The starting design is a 68-residue helical minibinder set against the anti-sigma-28 factor FlgM C-terminal domain-containing protein of an Armatimonadota bacterium. All structures and changes in binding described here are computed, not measured.

Target: MDNTINPETTNEIGPTGASHQTRQMETDTVTEEREVLIQRAGEANTVGDARKVIDQIYEHKKMYQGDEGVSALDAALARLEGMVG

Starting design: SLSPEEFTEEMKKRLKDSIKKNPSDAKAFILSLREEAKEFFKSQGLNVKEATYDLLIELRKVRRAQLQ

Backbone model:
Amino acid sequence: MDNTINPETTNEIGPTGASHQTRQMETDTVTEEREVLIQRAGEANTVGDARKVIDQIYEHKKMYQGDEGVSALDAALARLEGMVG
Amino acid sequence: SLSPEEFTEEMKKRLKDSIKKNPSDAKAFILSLREEAKEFFKSQGLNVKEATYDLLIELRKVRRAQLQ
Repeated sequence: MDNTINPETTNEIGPTGASHQTRQMETDTVTEEREVLIQRAGEANTVGDARKVIDQIYEHKKMYQGDEGVSALDAALARLEGMVG
Repeated sequence: SLSPEEFTEEMKKRLKDSIKKNPSDAKAFILSLREEAKEFFKSQGLNVKEATYDLLIELRKVRRAQLQ
């Protein structure tokens, strides 16, 4: 048994042999960016900080608009926009 | 060993060179640079997720500037 073969299960397409790994890296990136943005949204305590995070959230949603998980940022966005007025 | 600033400039340089050679692969290349950067930031004792996010923002700016 070889637990090192987890990369092999990611190779499902020939010409895109790295495609599964690329999709995993994209998924990890989206998840980590979302976590950073949620944390920053909770830490924002000035209008300037809130606006920066708002801009970052909109960029994230634009970049990953096909990802269902981006809606997780909607509550944070609404709160930040309430801070900005 | 490189400082975080020197590392960031090296990542930007690699991206610029990669775009010159194969502009259609820039997004995938950025993801690979991100993975390398996580190990570097970890070795520096930085907040890996935040530092990686900030680097990614800078790399995306380079990509946009280089491709326009």

The binder meets a mostly helical, glutamate-rich surface. On its second helix, Leu31 rests against target Met25 and Glu26, while Arg34 and Lys38 pair with target Glu32. On its third, Tyr53 lies across target Glu33, Val36, Leu37 and Arg40, and Arg60 reaches target Glu33, Met63 and Tyr64. Each mutant is built from, and compared with, the best design so far, called the parent sequence.

## Positions 31 and 53

If we introduce L31Y/Y53N, should we expect the binder to improve? No, expect a steep decline. The mutant cannot be placed reliably on the target. Leu31, beside target Met25 and Glu26, becomes a bulkier aromatic, while the broad ring of Tyr53 becomes a small polar amide. Either replacement could spoil the fit.

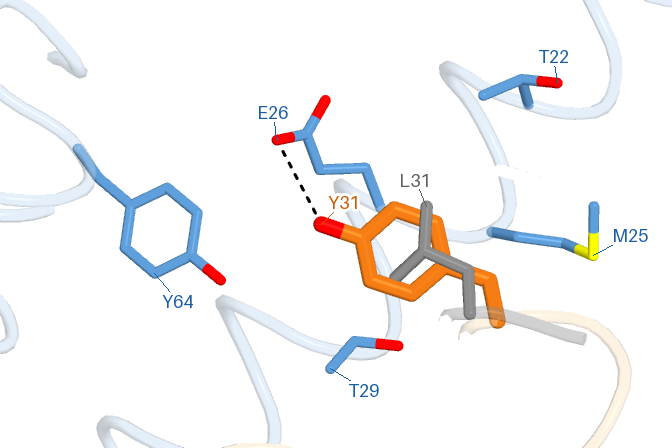
L31Y near target Met25, Glu26 and Thr29, with the old side chain in gray, the new one in orange and target residues in blue. Each close-up shows one of several predicted models, with close polar atoms joined by dashes; only those that persist from model to model count as bonds in the text.

## Position 10

Does E10V improve recognition of the target? No, predicted recognition is essentially unaffected. Neither glutamate nor valine at this site on the binder's first helix makes lasting contact with the target. The parent sequence stays.

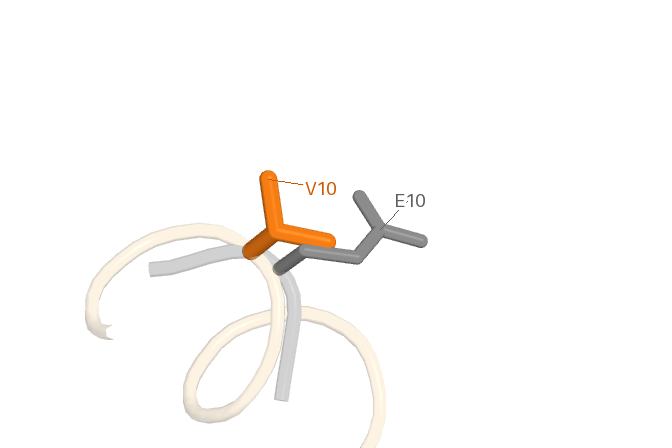
E10V, with no target residue near enough to show.

## Arginine at 53

Will Y53R let the binder engage the target more strongly? No, far less strongly in the prediction, and no dependable pose emerges. Arginine probably covers target Val36 and Leu37 poorly compared with tyrosine, and it would bring positive charge close to target Arg40.

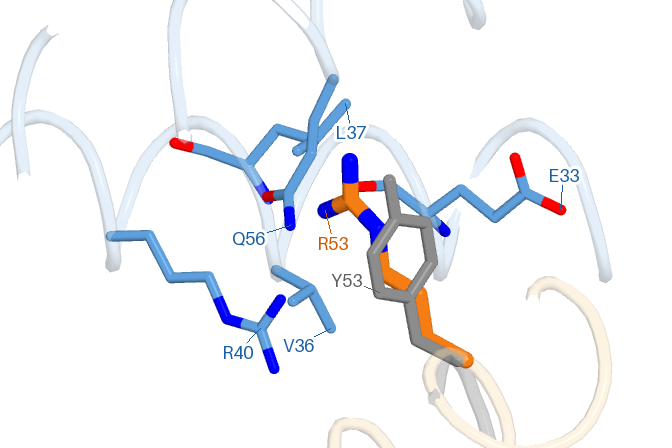
Y53R overlaid on the parent's pose, beside target Glu33, Val36, Leu37 and Arg40.

## Positions 34 and 53

Is R34H/Y53L bad news for binding? No, the predicted news is neutral. His34 hydrogen-bonds to target Glu32 but lacks arginine's salt bridge there and its hold on target Thr29. Leu53 still packs against target Val36 and Arg40, though no longer Glu33 or Leu37.

Elsewhere, binder Asp54 loses its salt bridge to target Arg40, and binder Arg60 its hydrogen bond to target Tyr64. In exchange, binder Lys27 pairs with target Glu26, and binder Lys49 and Leu56 settle against target Val36 and Thr29, respectively. These gains may offset the losses. Neither replacement is kept.

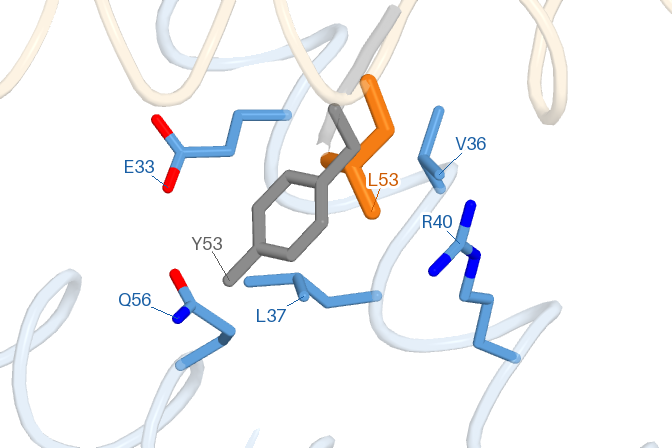
Y53L beside target Glu33, Val36, Leu37 and Arg40.

## Alanine at 31

If we make L31A, do we lose affinity? Yes, predicted affinity falls. Leucine packs against target Met25 and Glu26, whereas alanine keeps no consistent contact. Its methyl group is probably too short to reach that patch.

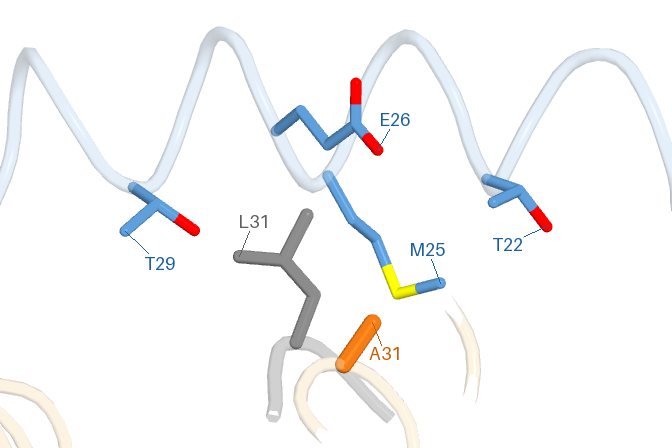
L31A near target Met25 and Glu26.

## Position 50

How does predicted affinity change with E50D? It rises. Glu50, on the binder's third helix, sits near the like charge of target Glu43. Aspartate, one carbon shorter, instead forms a salt bridge with target Arg40, and binder Lys49 gains packing against target Glu32. Trading repulsion for attraction is the likely benefit. E50D enters the parent sequence.

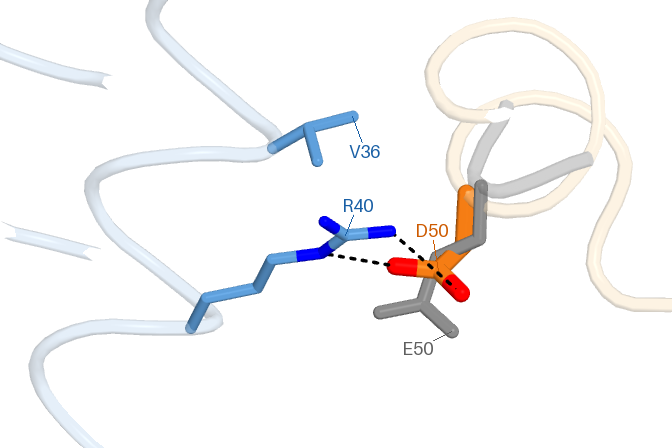
E50D near target Val36 and Arg40.

## Methionine at 56

Should we expect L56M to improve the binder? Yes, improvement is expected. Leucine packs against target Glu33, while the flexible, unbranched methionine only grazes target Thr29 and Glu33. These contacts do not explain the gain. L56M is carried forward.

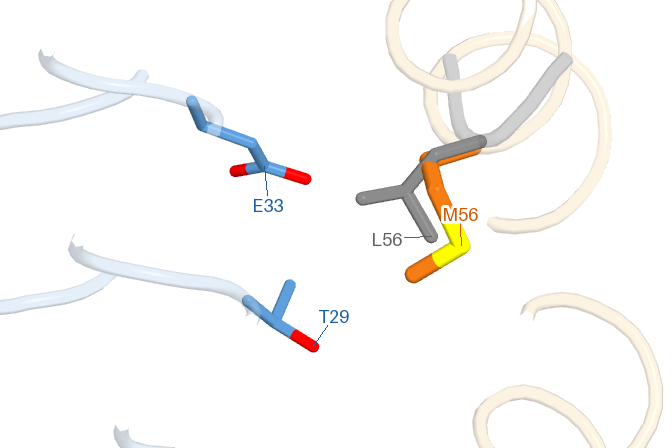
L56M beside target Thr29 and Glu33.

## Positions 50 and 53

Does D50E/Y53V confer better recognition of the target? No, predicted recognition worsens sharply. Returning to glutamate preserves a backbone hydrogen bond with target Arg40 but loses the salt bridge. Val53 reaches target Glu33 and Val36 but leaves Leu37 and Arg40 uncovered. Binder Glu35 gains packing against target Met25, apparently too little to compensate. Both replacements loosen the hold on target Arg40, so both may contribute.

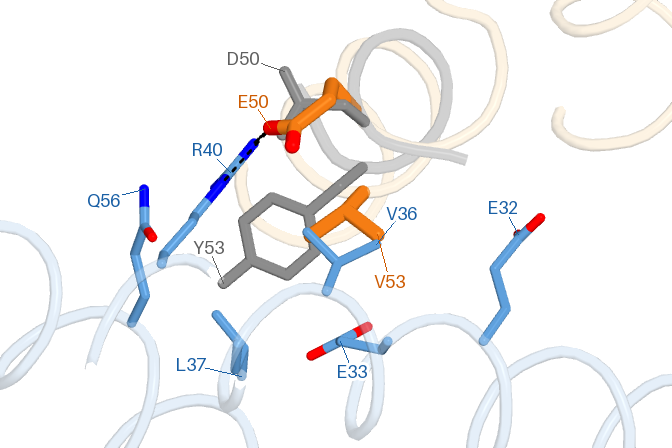
D50E/Y53V with target Glu33, Val36, Leu37 and Arg40.

## Positions 53 and 60

Will Y53W/R60Y make the binder engage more strongly? No, it is predicted to engage much less strongly, with its placement left uncertain. Tryptophan may be too large for the site around target Val36, and tyrosine cannot reproduce the salt bridge from binder Arg60 to target Glu33. Their separate effects cannot be told apart here.

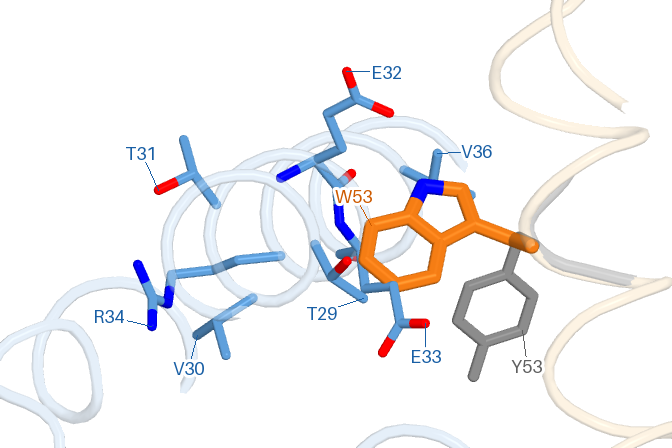
Y53W overlaid on the parent's pose, near target Glu32, Glu33 and Val36.

## Lysine at 56

Does M56K spell trouble for binding? Yes, predicted binding suffers badly. Where methionine only brushes the surface, lysine packs against target Thr29 and forms a salt bridge with target Glu33. However, the binder shifts, and its Arg34 loses the salt bridge to target Glu32. The new charge pair seems to come at the expense of a better overall arrangement.

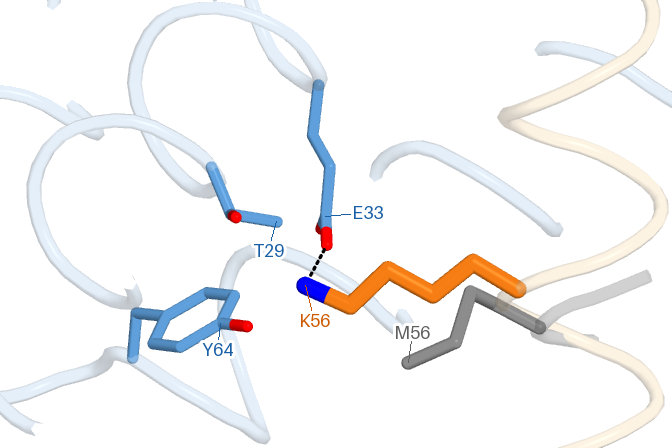
M56K near target Thr29, Glu33 and Tyr64.

## Positions 30 and 35

Do we lose affinity with I30M/E35M? No, we are predicted to gain it. Both sites lie on the binder's second helix. Position 30 has no lasting target contact before or after, and position 35 only skims target Met25 in either form. Binder Lys27, however, now packs against target Glu26 and forms a salt bridge with it.

Removing an acid near this acidic surface may help, but neither replacement can be credited alone. Both join the parent sequence.

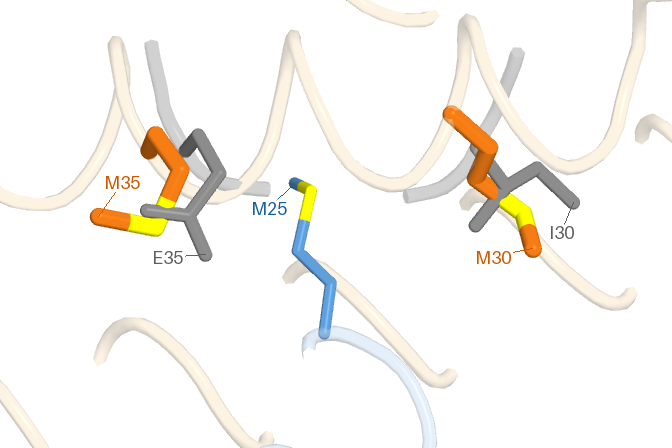
I30M/E35M, with target Met25.

## Aspartate at 53

What does Y53D do to predicted affinity? It falls a long way, and no convincing bound arrangement is found. Aspartate is probably too short and polar to replace the ring's packing on target Val36 and Leu37, and it would place negative charge near target Glu33.

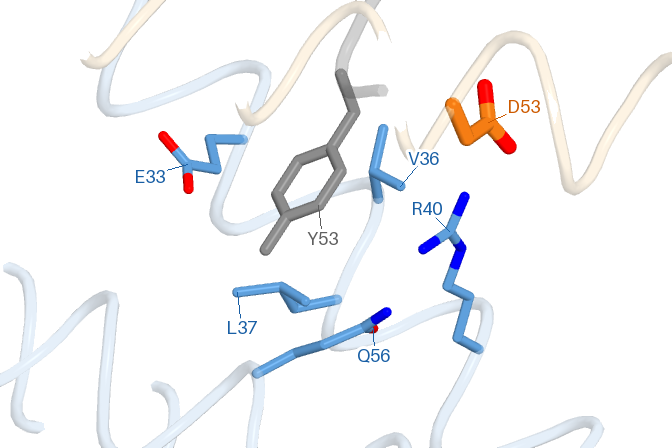
Y53D beside target Glu33, Val36, Leu37 and Arg40.

## Histidine at 34

If we introduce R34H alone, should we expect improvement? No, expect a large decline. Histidine packs against target Thr29 and hydrogen-bonds to target Glu32, but arginine's hydrogen bond to Thr29 and salt bridge to Glu32 are gone. A shorter, mostly neutral side chain seems a poor substitute here. The earlier R34H/Y53L mutant held level in the prediction, perhaps because it had a different parent and gained contacts elsewhere.

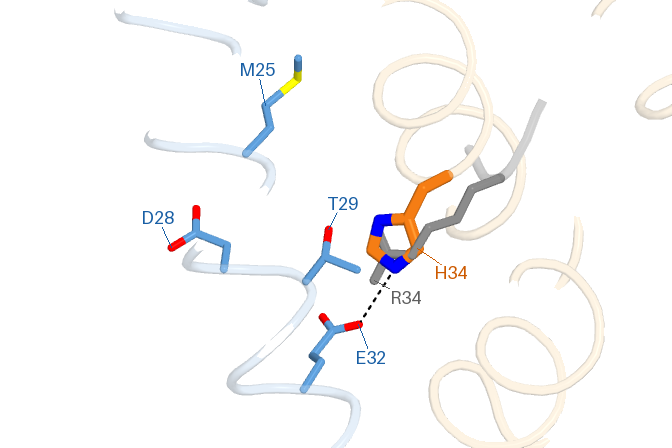
R34H near target Thr29 and Glu32.

## Position 46

Does L46M improve recognition? No, predicted recognition is about the same. This binder loop residue makes no persistent target contact as leucine or methionine, so the parent sequence keeps leucine.

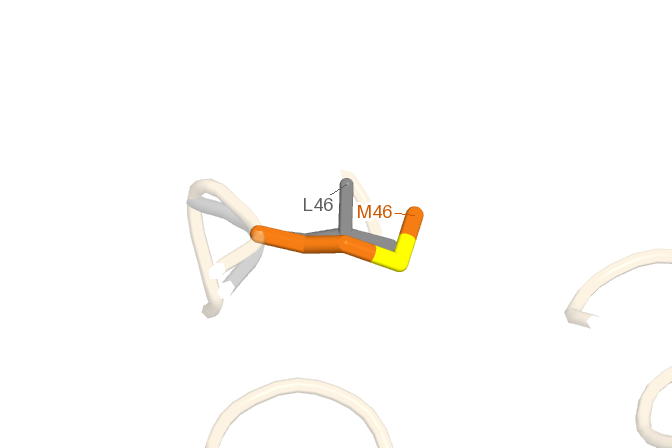
L46M, with no target residue within drawing range.

## Asparagine at 60

Will R60N let the binder hold the target more strongly? No, the predicted hold is far weaker. Asparagine still packs against target Met63 but loses the salt bridge to target Glu33 and the hydrogen bond to target Tyr64. Arginine's reach and charge appear necessary to span these residues.

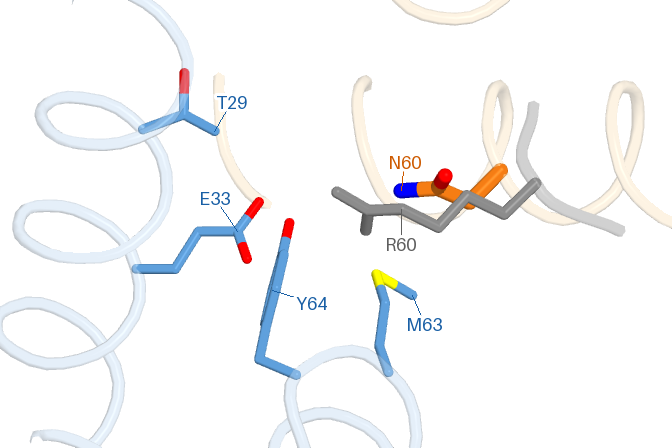
R60N near target Glu33, Met63 and Tyr64.

## Glutamine at 35

Is M35Q bad news for binding? No, it is predicted to be neutral. Glutamine, like methionine, makes only glancing contact with target Met25, suggesting that this edge site does not need a hydrophobic residue. Met35 stays.

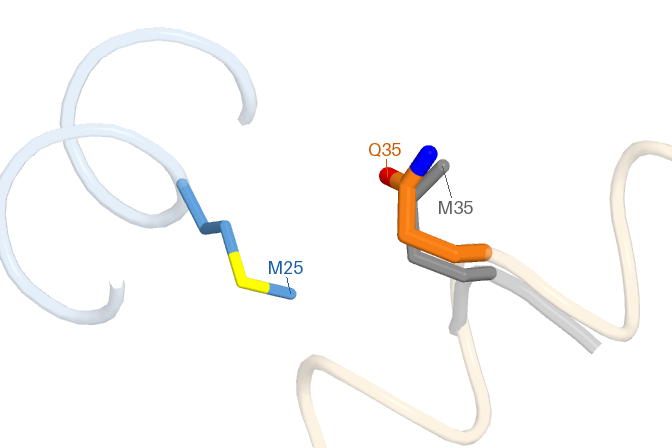
M35Q beside target Met25.

## What the target wants

The best design carries I30M/E35M/E50D/L56M and is predicted to bind far better than the start, with a confidently modelled interface.

Final design: SLSPEEFTEEMKKRLKDSIKKNPSDAKAFMLSLRMEAKEFFKSQGLNVKDATYDLMIELRKVRRAQLQ

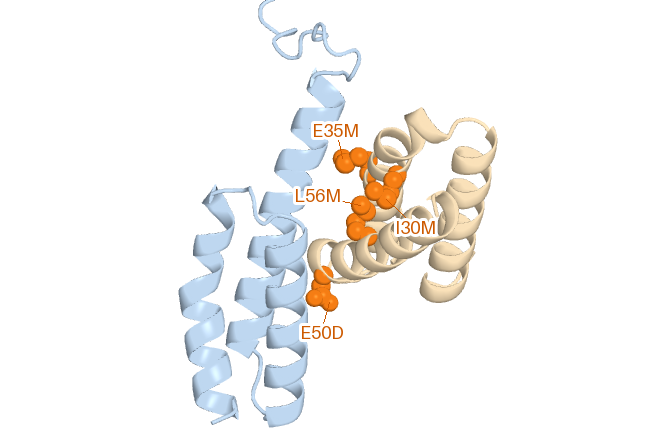
The final complex, with the target in pale blue, the binder in pale orange and side chains that differ from the start as orange spheres.

The predictions favor long, positive side chains at binder positions 34 and 60, with Arg34 holding target Thr29 and Glu32, and Arg60 spanning target Glu33, Met63 and Tyr64. Binder Lys27, Lys38 and Lys49 also pair with target glutamates, though they are never varied. Target Arg40 calls for the opposite charge, supplied by binder Asp54 and by position 50, where aspartate does better than glutamate.

For packing, the predictions favor binder Leu31 against target Met25 and Glu26, and binder Tyr53 across target Glu33, Val36, Leu37 and Arg40. Leucine is the only alternative tolerated at 53, and only seen alongside R34H. Methionine is preferred at binder position 56, and Met30 helps as a pair with Met35, for which glutamine serves about as well.

The changes to avoid are charge at 53 or 56, alanine at 31, and shorter neutral residues in place of Arg34 or Arg60. Even on this acidic surface, an added salt bridge can accompany worse predicted binding when the binder shifts and gives up an existing one.